Target, a CBS domain-containing protein from unclassified Candidatus Omnitrophota: MLAKKISALTAGDIMAKRVGKISQEVTIMEAIKELFVRNIGAMAVCNDKDEIVGIFTERDVLRRVVPESLNLEKVHVKEVMTIHPSTVTSGTSIFDVYHMMSGLNFRHVPVVDDNKLIGMISIKDIAKACMKFVEEHKND

Starting design, a 64-residue minibinder with three helices: SAEEDFALEMADIVLYIRISGNDDPDDFDDYMRKARAGTPSGQDERDWRKVNPQRKEVLEILLQ

Folding the sequences together gives this model.
């Protein structure tokens, strides 16, 4: 059985609140530059109404962009992004977030409350929370 | 169980961060891919992570 403090953590407790967002109409080059400048592995892709329509990741670069030799200056992110990404709410437990990530083989999940993107949670975020808990119990 | 699977993966990530001093998710993804590939006979769970006493400590703390 998971420790009570770990099982009580939610996406809202540990998520990255400053989510990288880009328009679906930007080029792949523009999207890659944003990943680099922000030092992040994933960005939410939004429409003109600021609604999430996709997710674009470093993994998409490795699996789609590079192998297909896509023209980075002409091809738009909407053409390579993961559409209709699975999302969680801020109240979703980190255990349930992990289970979704593992079952669907992805490492970043947008956090959406009331149809509004409020954060992004990664497997690294979950692990750091676990690491913090472990370090605290190490002294007990 | 699903709780044990969670704890095992979290222990592996925590141990990676402790040993490497590196929390870069790209480096972790490469680490996990190599660990899952394992030895030629597919014996990932017999690697050094499985026998590392720090891994047992982490698991015991997470699985209370």
């Amino acid at each position: 059985m998971l420790a009570k403090k770990i099982s009580a953590l939610t996406a809202g407790d540990i998520m990255a609140k400053r989510v990288g967002k880009i328009s679906q109409e930007v080029t792949i080059m523009e999207a890659i530059k944003e990943l680099f400048v922000r030092n992040i592995g994933a960005m939410a892709v939004c429409n003109d109404k600021d609604e999430i329509v996709g997710i674009f990741t470093e993994r998409d670069v490795l699996r789609r962009v590079v192998p297909e030799s896509l023209n980075l200056e002409k091809v738009h992110v909407k053409e390579v992004m993961t559409i209709h990404p699975s999302t969680v709410t801020s109240g979703t437990s980190i255990f349930d977030v992990y289970h979704m990530m593992s079952g669907l083989n992805f490492r970043h999940v947008p956090v959406v409350d009331d149809n509004k993107l409020i954060g992004m949670i990664s497997i690294k975020d979950i692990a750091k929370a676990c690491m913090k808990f472990v370090e605290e119990h190490k002294n007990d | 169980s699903a709780e044990e699977d969670f704890a095992l993966e979290m222990a592996d990530i925590v141990l990676y961060i402790r040993i490497s001093g590196n929390d870069d998710p790209d480096d972790f993804d490469d680490y996990m891919r190599k660990a899952r590939a394992g030895t030629p006979s597919g014996q990932d769970e017999r690697d050094w992570r499985k026998v590392n006493p720090q891994r047992k400590e982490v698991l015991e703390i997470l699985l209370q």

The site was a mostly helical, hydrophobic surface with charged edges. Binder helix 1 laid F6 and M10 against target Y98, I126 and C130, while I13, V14 and I17 continued along target A127 to M131. On helix 3, binder V58, I61 and L62 gathered around target V134. At the edges, salt bridges joined binder R18 to target E135, binder D23 to target K124 and K128, and binder D29 to target R107.

All structures and outcomes here were computed, and none was confirmed by experiment.

## Variant 1: A2D and L62I

Swapping in A2D and L62I was predicted to diminish binding, so the starting design remained the incumbent. Binder A2 had only grazed target F95 and H99, whereas L62 had rested on target I6, C130 and V134 and shared a backbone hydrogen bond with target A3. The variant could not be placed reliably. Isoleucine branches closer to the backbone than leucine and may have fitted poorly, but the new charge could also have been responsible.

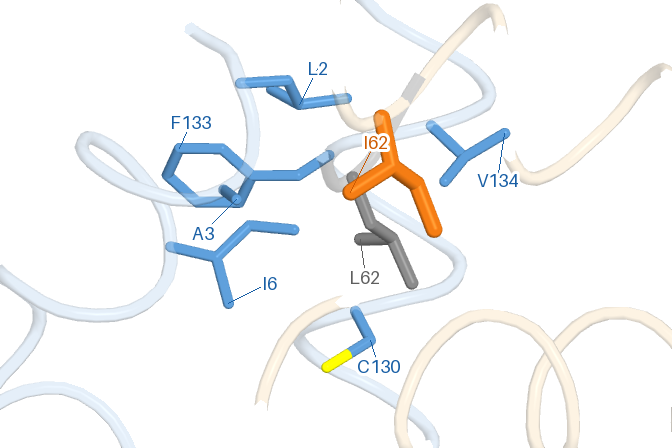
L62I near target A3, I6, C130 and V134, with the old side chain gray, the new one orange and target residues blue. Dashes in these pictures mark polar contacts in a single prediction; the text counts only contacts that most of the models share.

## Variant 2: A2I and L63V

A2I with L63V also diminished predicted binding and was dropped. Both positions had been peripheral, with binder A2 brushing target F95 and H99, and binder L63 brushing target M1 and L2. No dependable pose emerged, which such light contacts did not explain.

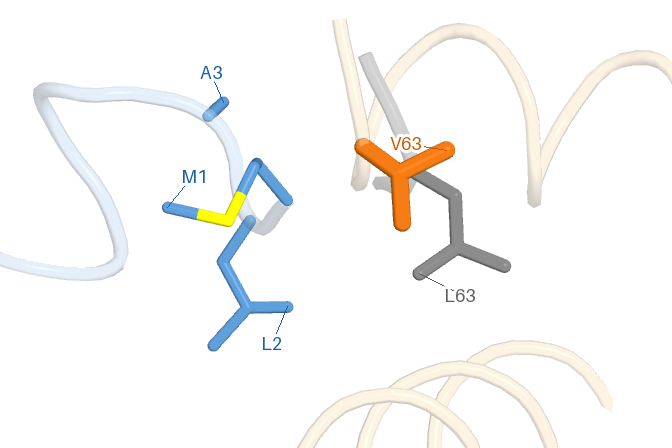
L63V beside target M1, L2 and A3.

## Variant 3: V58I

The single swap V58I was predicted to boost binding, and this variant became the incumbent. Binder position 58, on helix 3, lay against target V134 before and after. Isoleucine adds one carbon to a similar branched shape, so it probably filled the existing hydrophobic contact more fully.

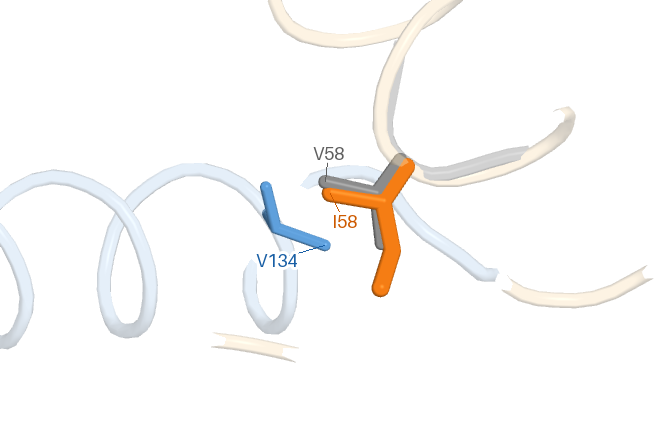
V58I next to target V134.

## Variant 4: E3Y and E9Y

Two tyrosines on helix 1, E3Y and E9Y, diminished modelled binding and were not kept. Binder position 3 held on to target F95 but left M1 and L2 for K4 and S7, losing a hydrogen bond to the L2 backbone. Binder Y9 touched target Y98 and I123 without the hydrogen bond that E9 had made to Y98. Binder F6 and M10 also lost some packing, so the rings may have cost polar bonds while unsettling their neighbours.

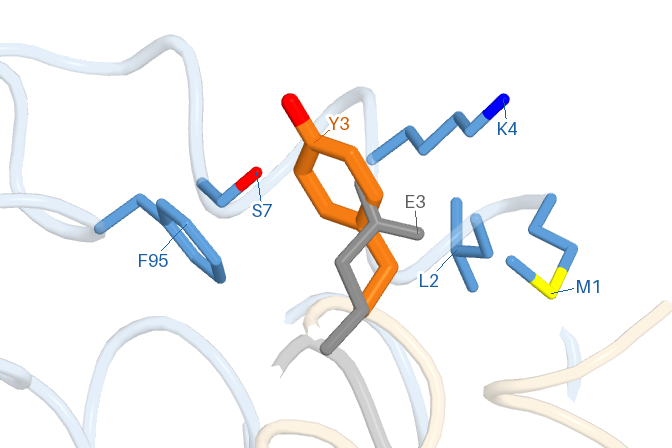
E3Y among target M1, L2, K4, S7 and F95.

## Variant 5: E4I and I13M

Together, E4I and I13M boosted predicted binding, and both were carried forward. Neither side chain at binder position 4 made a lasting target contact. Binder M13 met target I123 and A127 just as I13 had, while binder P25 slipped off target K124. Flexible methionine may have fitted this patch better, but the contacts did not reveal which swap helped.

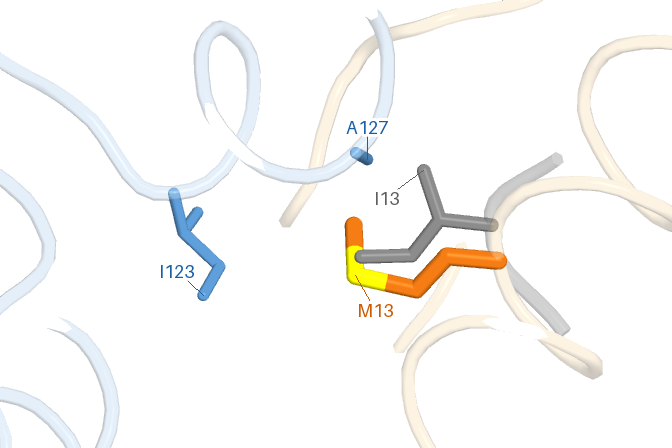
I13M beside target I123 and A127.

## Variant 6: D23W

D23W was predicted to diminish binding, and the incumbent stood. In the loop after helix 1, binder D23 had formed salt bridges with target K124 and K128. Tryptophan still lay against both lysines but could not pair with their charges, suggesting that a negative charge mattered more here than a large surface.

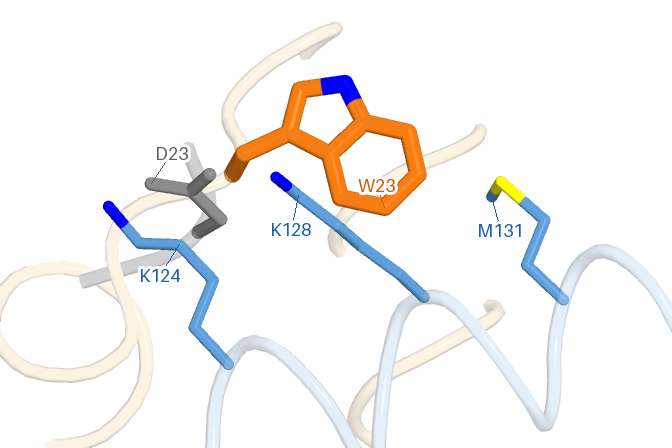
D23W with target K124, K128 and M131.

## Variant 7: E3N and R18E

The pair E3N and R18E sharply diminished computed binding and was discarded. Binder N3 left target M1, L2 and F95 for A3, K4 and S7, hydrogen bonding to the serine. At the other end of helix 1, binder E18 lost the arginine's salt bridge with target E135 and found no steady partner. An acid near another acid was a plausible cost, though its share could not be separated from that of E3N.

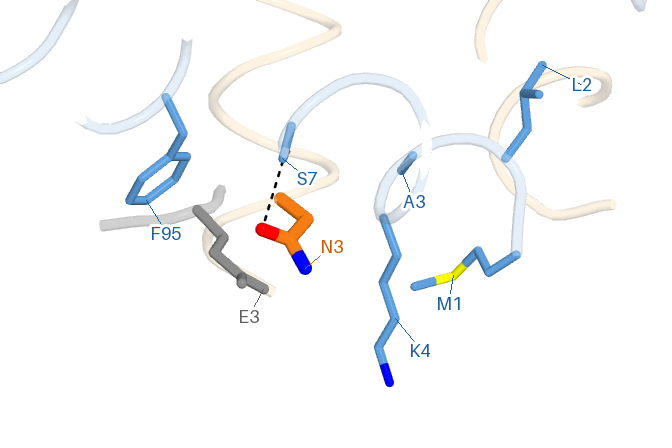
E3N near target M1, L2, A3, K4, S7 and F95.

## Variant 8: I17M and Q64W

With I17M and Q64W, predicted binding diminished, so neither was retained. Binder M17 kept the contact with target M131 and also reached A127 and K128. At the binder's tail, Q64 had leaned on target A3, while W64 only skimmed M1 and A3. The large ring may have been left mostly exposed, and the wider reach at position 17 did not rescue the pair.

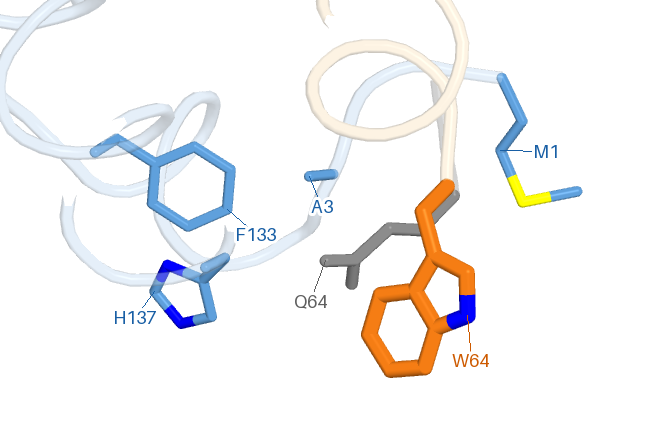
Q64W with target M1, A3, F133 and H137.

## Variant 9: R18I and L62R

R18I and L62R were predicted to diminish binding greatly, leaving the incumbent in place. No trustworthy pose was obtained. Isoleucine at binder position 18 could not preserve the salt bridge with target E135, and arginine at 62 brought a charge to where leucine had met target I6, C130 and V134. Either mismatch could have accounted for the loss.

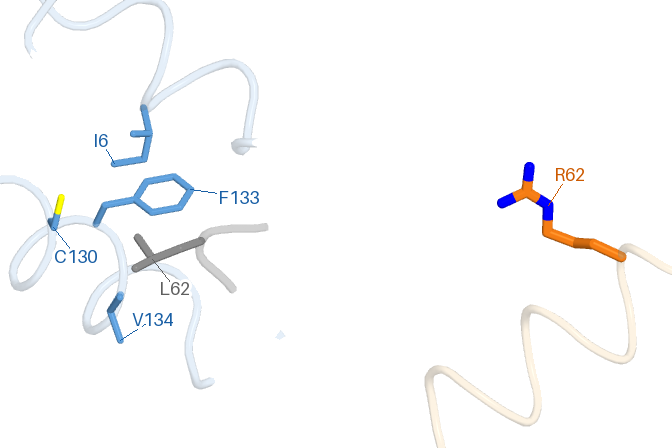
L62R near target I6, C130, F133 and V134, with the variant overlaid on the earlier design's pose.

## Variant 10: V14Y

On its own, V14Y diminished modelled binding and was set aside. Binder V14 had sat against target C130 and M131, whereas tyrosine met A127, K128 and M131. The pose shifted, and binder E3 moved from target L2 and F95 to A3, K4 and S7. The ring was probably too bulky to fit under helix 1 without displacing it.

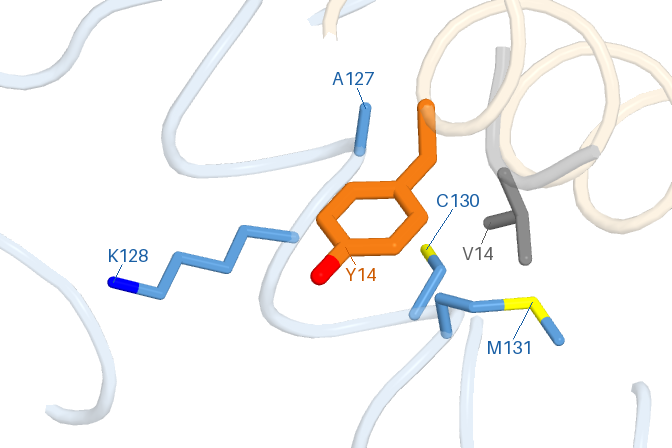
V14Y among target A127, K128, C130 and M131.

## Variant 11: D12S and L63K

Combining D12S and L63K was predicted to boost binding greatly, making this the incumbent. Binder position 12 had no persistent target contact in either form, and position 63 traded packing against target L2 for a glancing touch on M1. Binder E3 and F6 also left target L2, with E3 gaining target A3, K4 and S7.

A similar move of E3 had accompanied the loss in variant 10, so the contacts did not explain the gain. Both swaps made the binder less negative, and lysine may have suited the exposed helix end, but neither was tested alone.

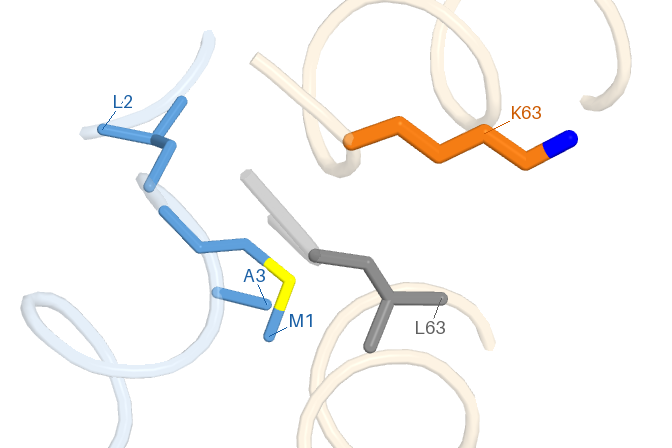
L63K beside target M1, L2 and A3.

## Variant 12: V14L and D29R

V14L with D29R diminished predicted binding and was not adopted. Binder L14 kept valine's contacts with target A127 and M131 and added K128. On helix 2, binder R29 gave up the salt bridge to target R107 and scarcely reached N105, although binder D24 now paired with R107. The charge reversal looked unfavorable, but crowding at position 14 may also have contributed.

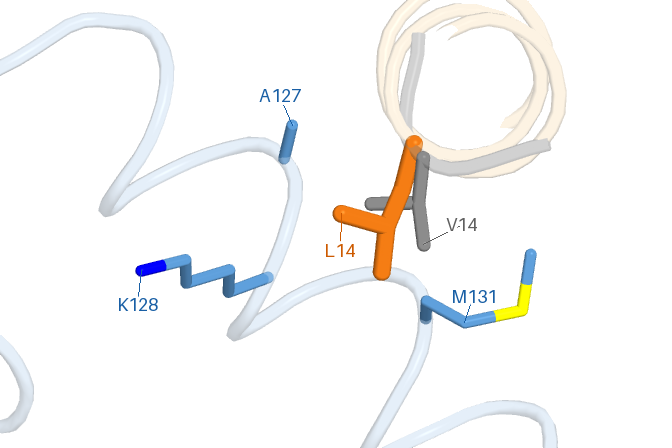
V14L near target A127, K128 and M131.

## Variant 13: A7T and M13S

Computed binding diminished steeply with A7T and M13S, and the incumbent held. Binder A7 had nestled against target I6, and binder M13 had covered target I123, K124 and A127. The variant's placement was too uncertain to read new contacts. Threonine may have crowded a tight spot, while short, polar serine probably could not replace methionine's packing.

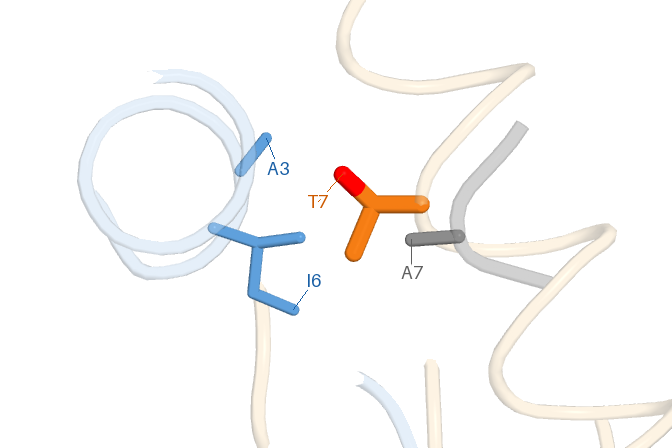
A7T next to target A3 and I6.

## Variant 14: I4E and I58V

Restoring two starting residues, through I4E and I58V, was predicted to diminish binding greatly, so both isoleucines stayed. In the incumbent, binder I4 had come to rest on target M1 and A3, contacts that glutamate did not keep. Binder V58 still met target V134 but no longer reached M131. This agreed with variant 3 and hinted that position 4 also benefited from a hydrophobic side chain.

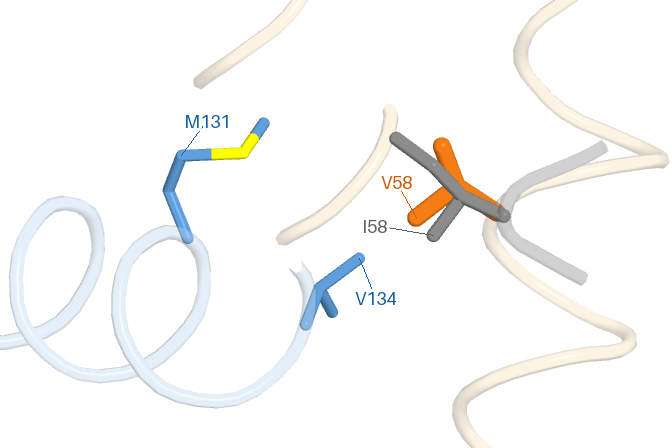
I58V beside target M131 and V134.

## Variant 15: P25G and D29R

Two swaps on helix 2, P25G and D29R, strongly diminished modelled binding and were rejected. Binder P25 had fitted against target R107, I123 and K124, and glycine retained none of this. Binder R29 again lost the salt bridge to target R107, with binder D24 stepping in. The loss was larger than in variant 12, which shared D29R, suggesting that proline's packing or rigidity mattered.

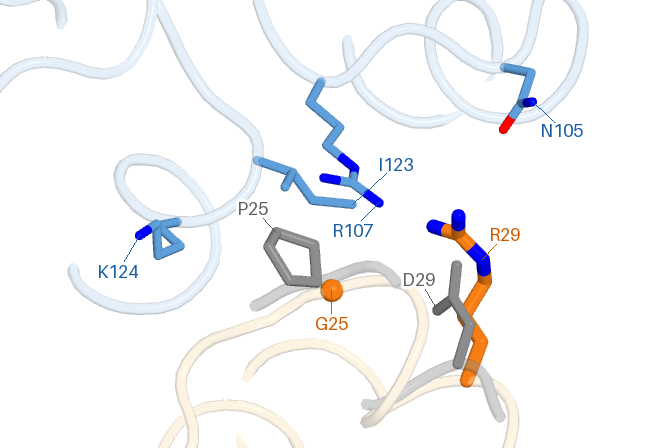
P25G and D29R with target N105, R107, I123 and K124.

## Variant 16: Q64R

Q64R left predicted binding about the same and was not carried forward. Binder Q64 had lightly touched target M1 and L2, whereas arginine hydrogen bonded to the backbone of target K138. A bond from a mobile chain end, in competition with water, may have been worth little.

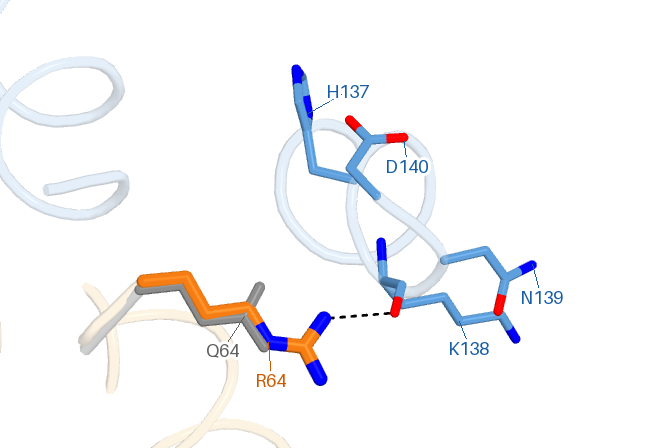
Q64R near target H137, K138, N139 and D140.

## Variant 17: E3K and K63S

After E3K and K63S, modelled binding was essentially unchanged, and the incumbent was kept. Binder K3 still touched target A3, S7 and F95, though not K4, while binder S63 lost the faint contact with target M1. Binder L62 gained packing against target L2 but lost its backbone hydrogen bond with A3. Unless the swaps offset each other, neither original charge was essential.

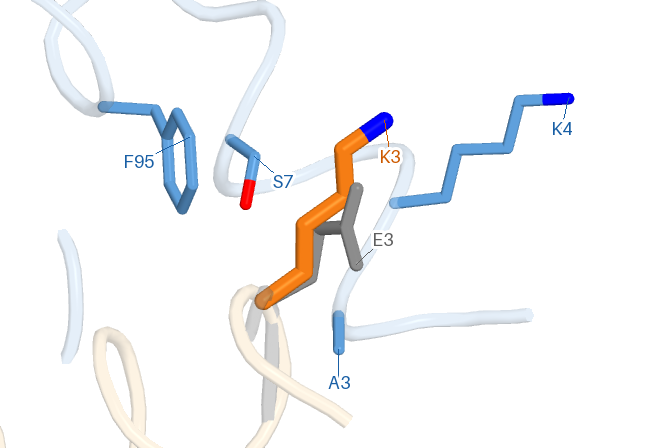
E3K among target A3, K4, S7 and F95.

## The resulting design

The best design was variant 11, which carried E4I, D12S, I13M, V58I and L63K. Together these swaps were predicted to boost binding greatly over the start, and the interface was modelled with confidence.

Final sequence: SAEIDFALEMASMVLYIRISGNDDPDDFDDYMRKARAGTPSGQDERDWRKVNPQRKEILEILKQ

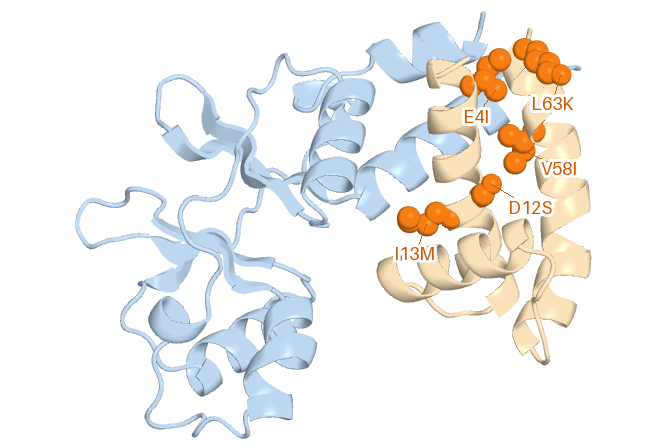
The whole final complex, with the target pale blue, the binder pale orange and side chains that differ from the start as orange spheres.

The predictions favored a continuous hydrophobic face on binder helix 1. F6 and M10, which were never swapped, sat against target Y98, I126 and C130. Around them, the preferred design had compact side chains at A7 and V14, a longer one at M13 over target I123 and A127, and I4 beside target M1 and A3. On helix 3, it had I58 against target M131 and V134, and L62 against target A3 and V134. Of the retained swaps, only V58I showed a predicted benefit on its own.

At the rim, the predictions favored complementary charges: binder R18 opposite target E135, D23 opposite target K124, and D29 opposite target R107, with binder P25 packed alongside. Binder D26 also paired with target R59 and R107, and binder E57 with target K138, though neither position was varied. Binder positions 3, 63 and 64 tolerated some polar replacements.

The predictions argued most directly against a bulky ring at binder position 14 or in place of the acid at 23. On the less certain evidence of paired swaps, they also argued against reversing the rim charges, putting a charge at 62, and stripping away the hydrophobic side chains at 4, 13 or 25.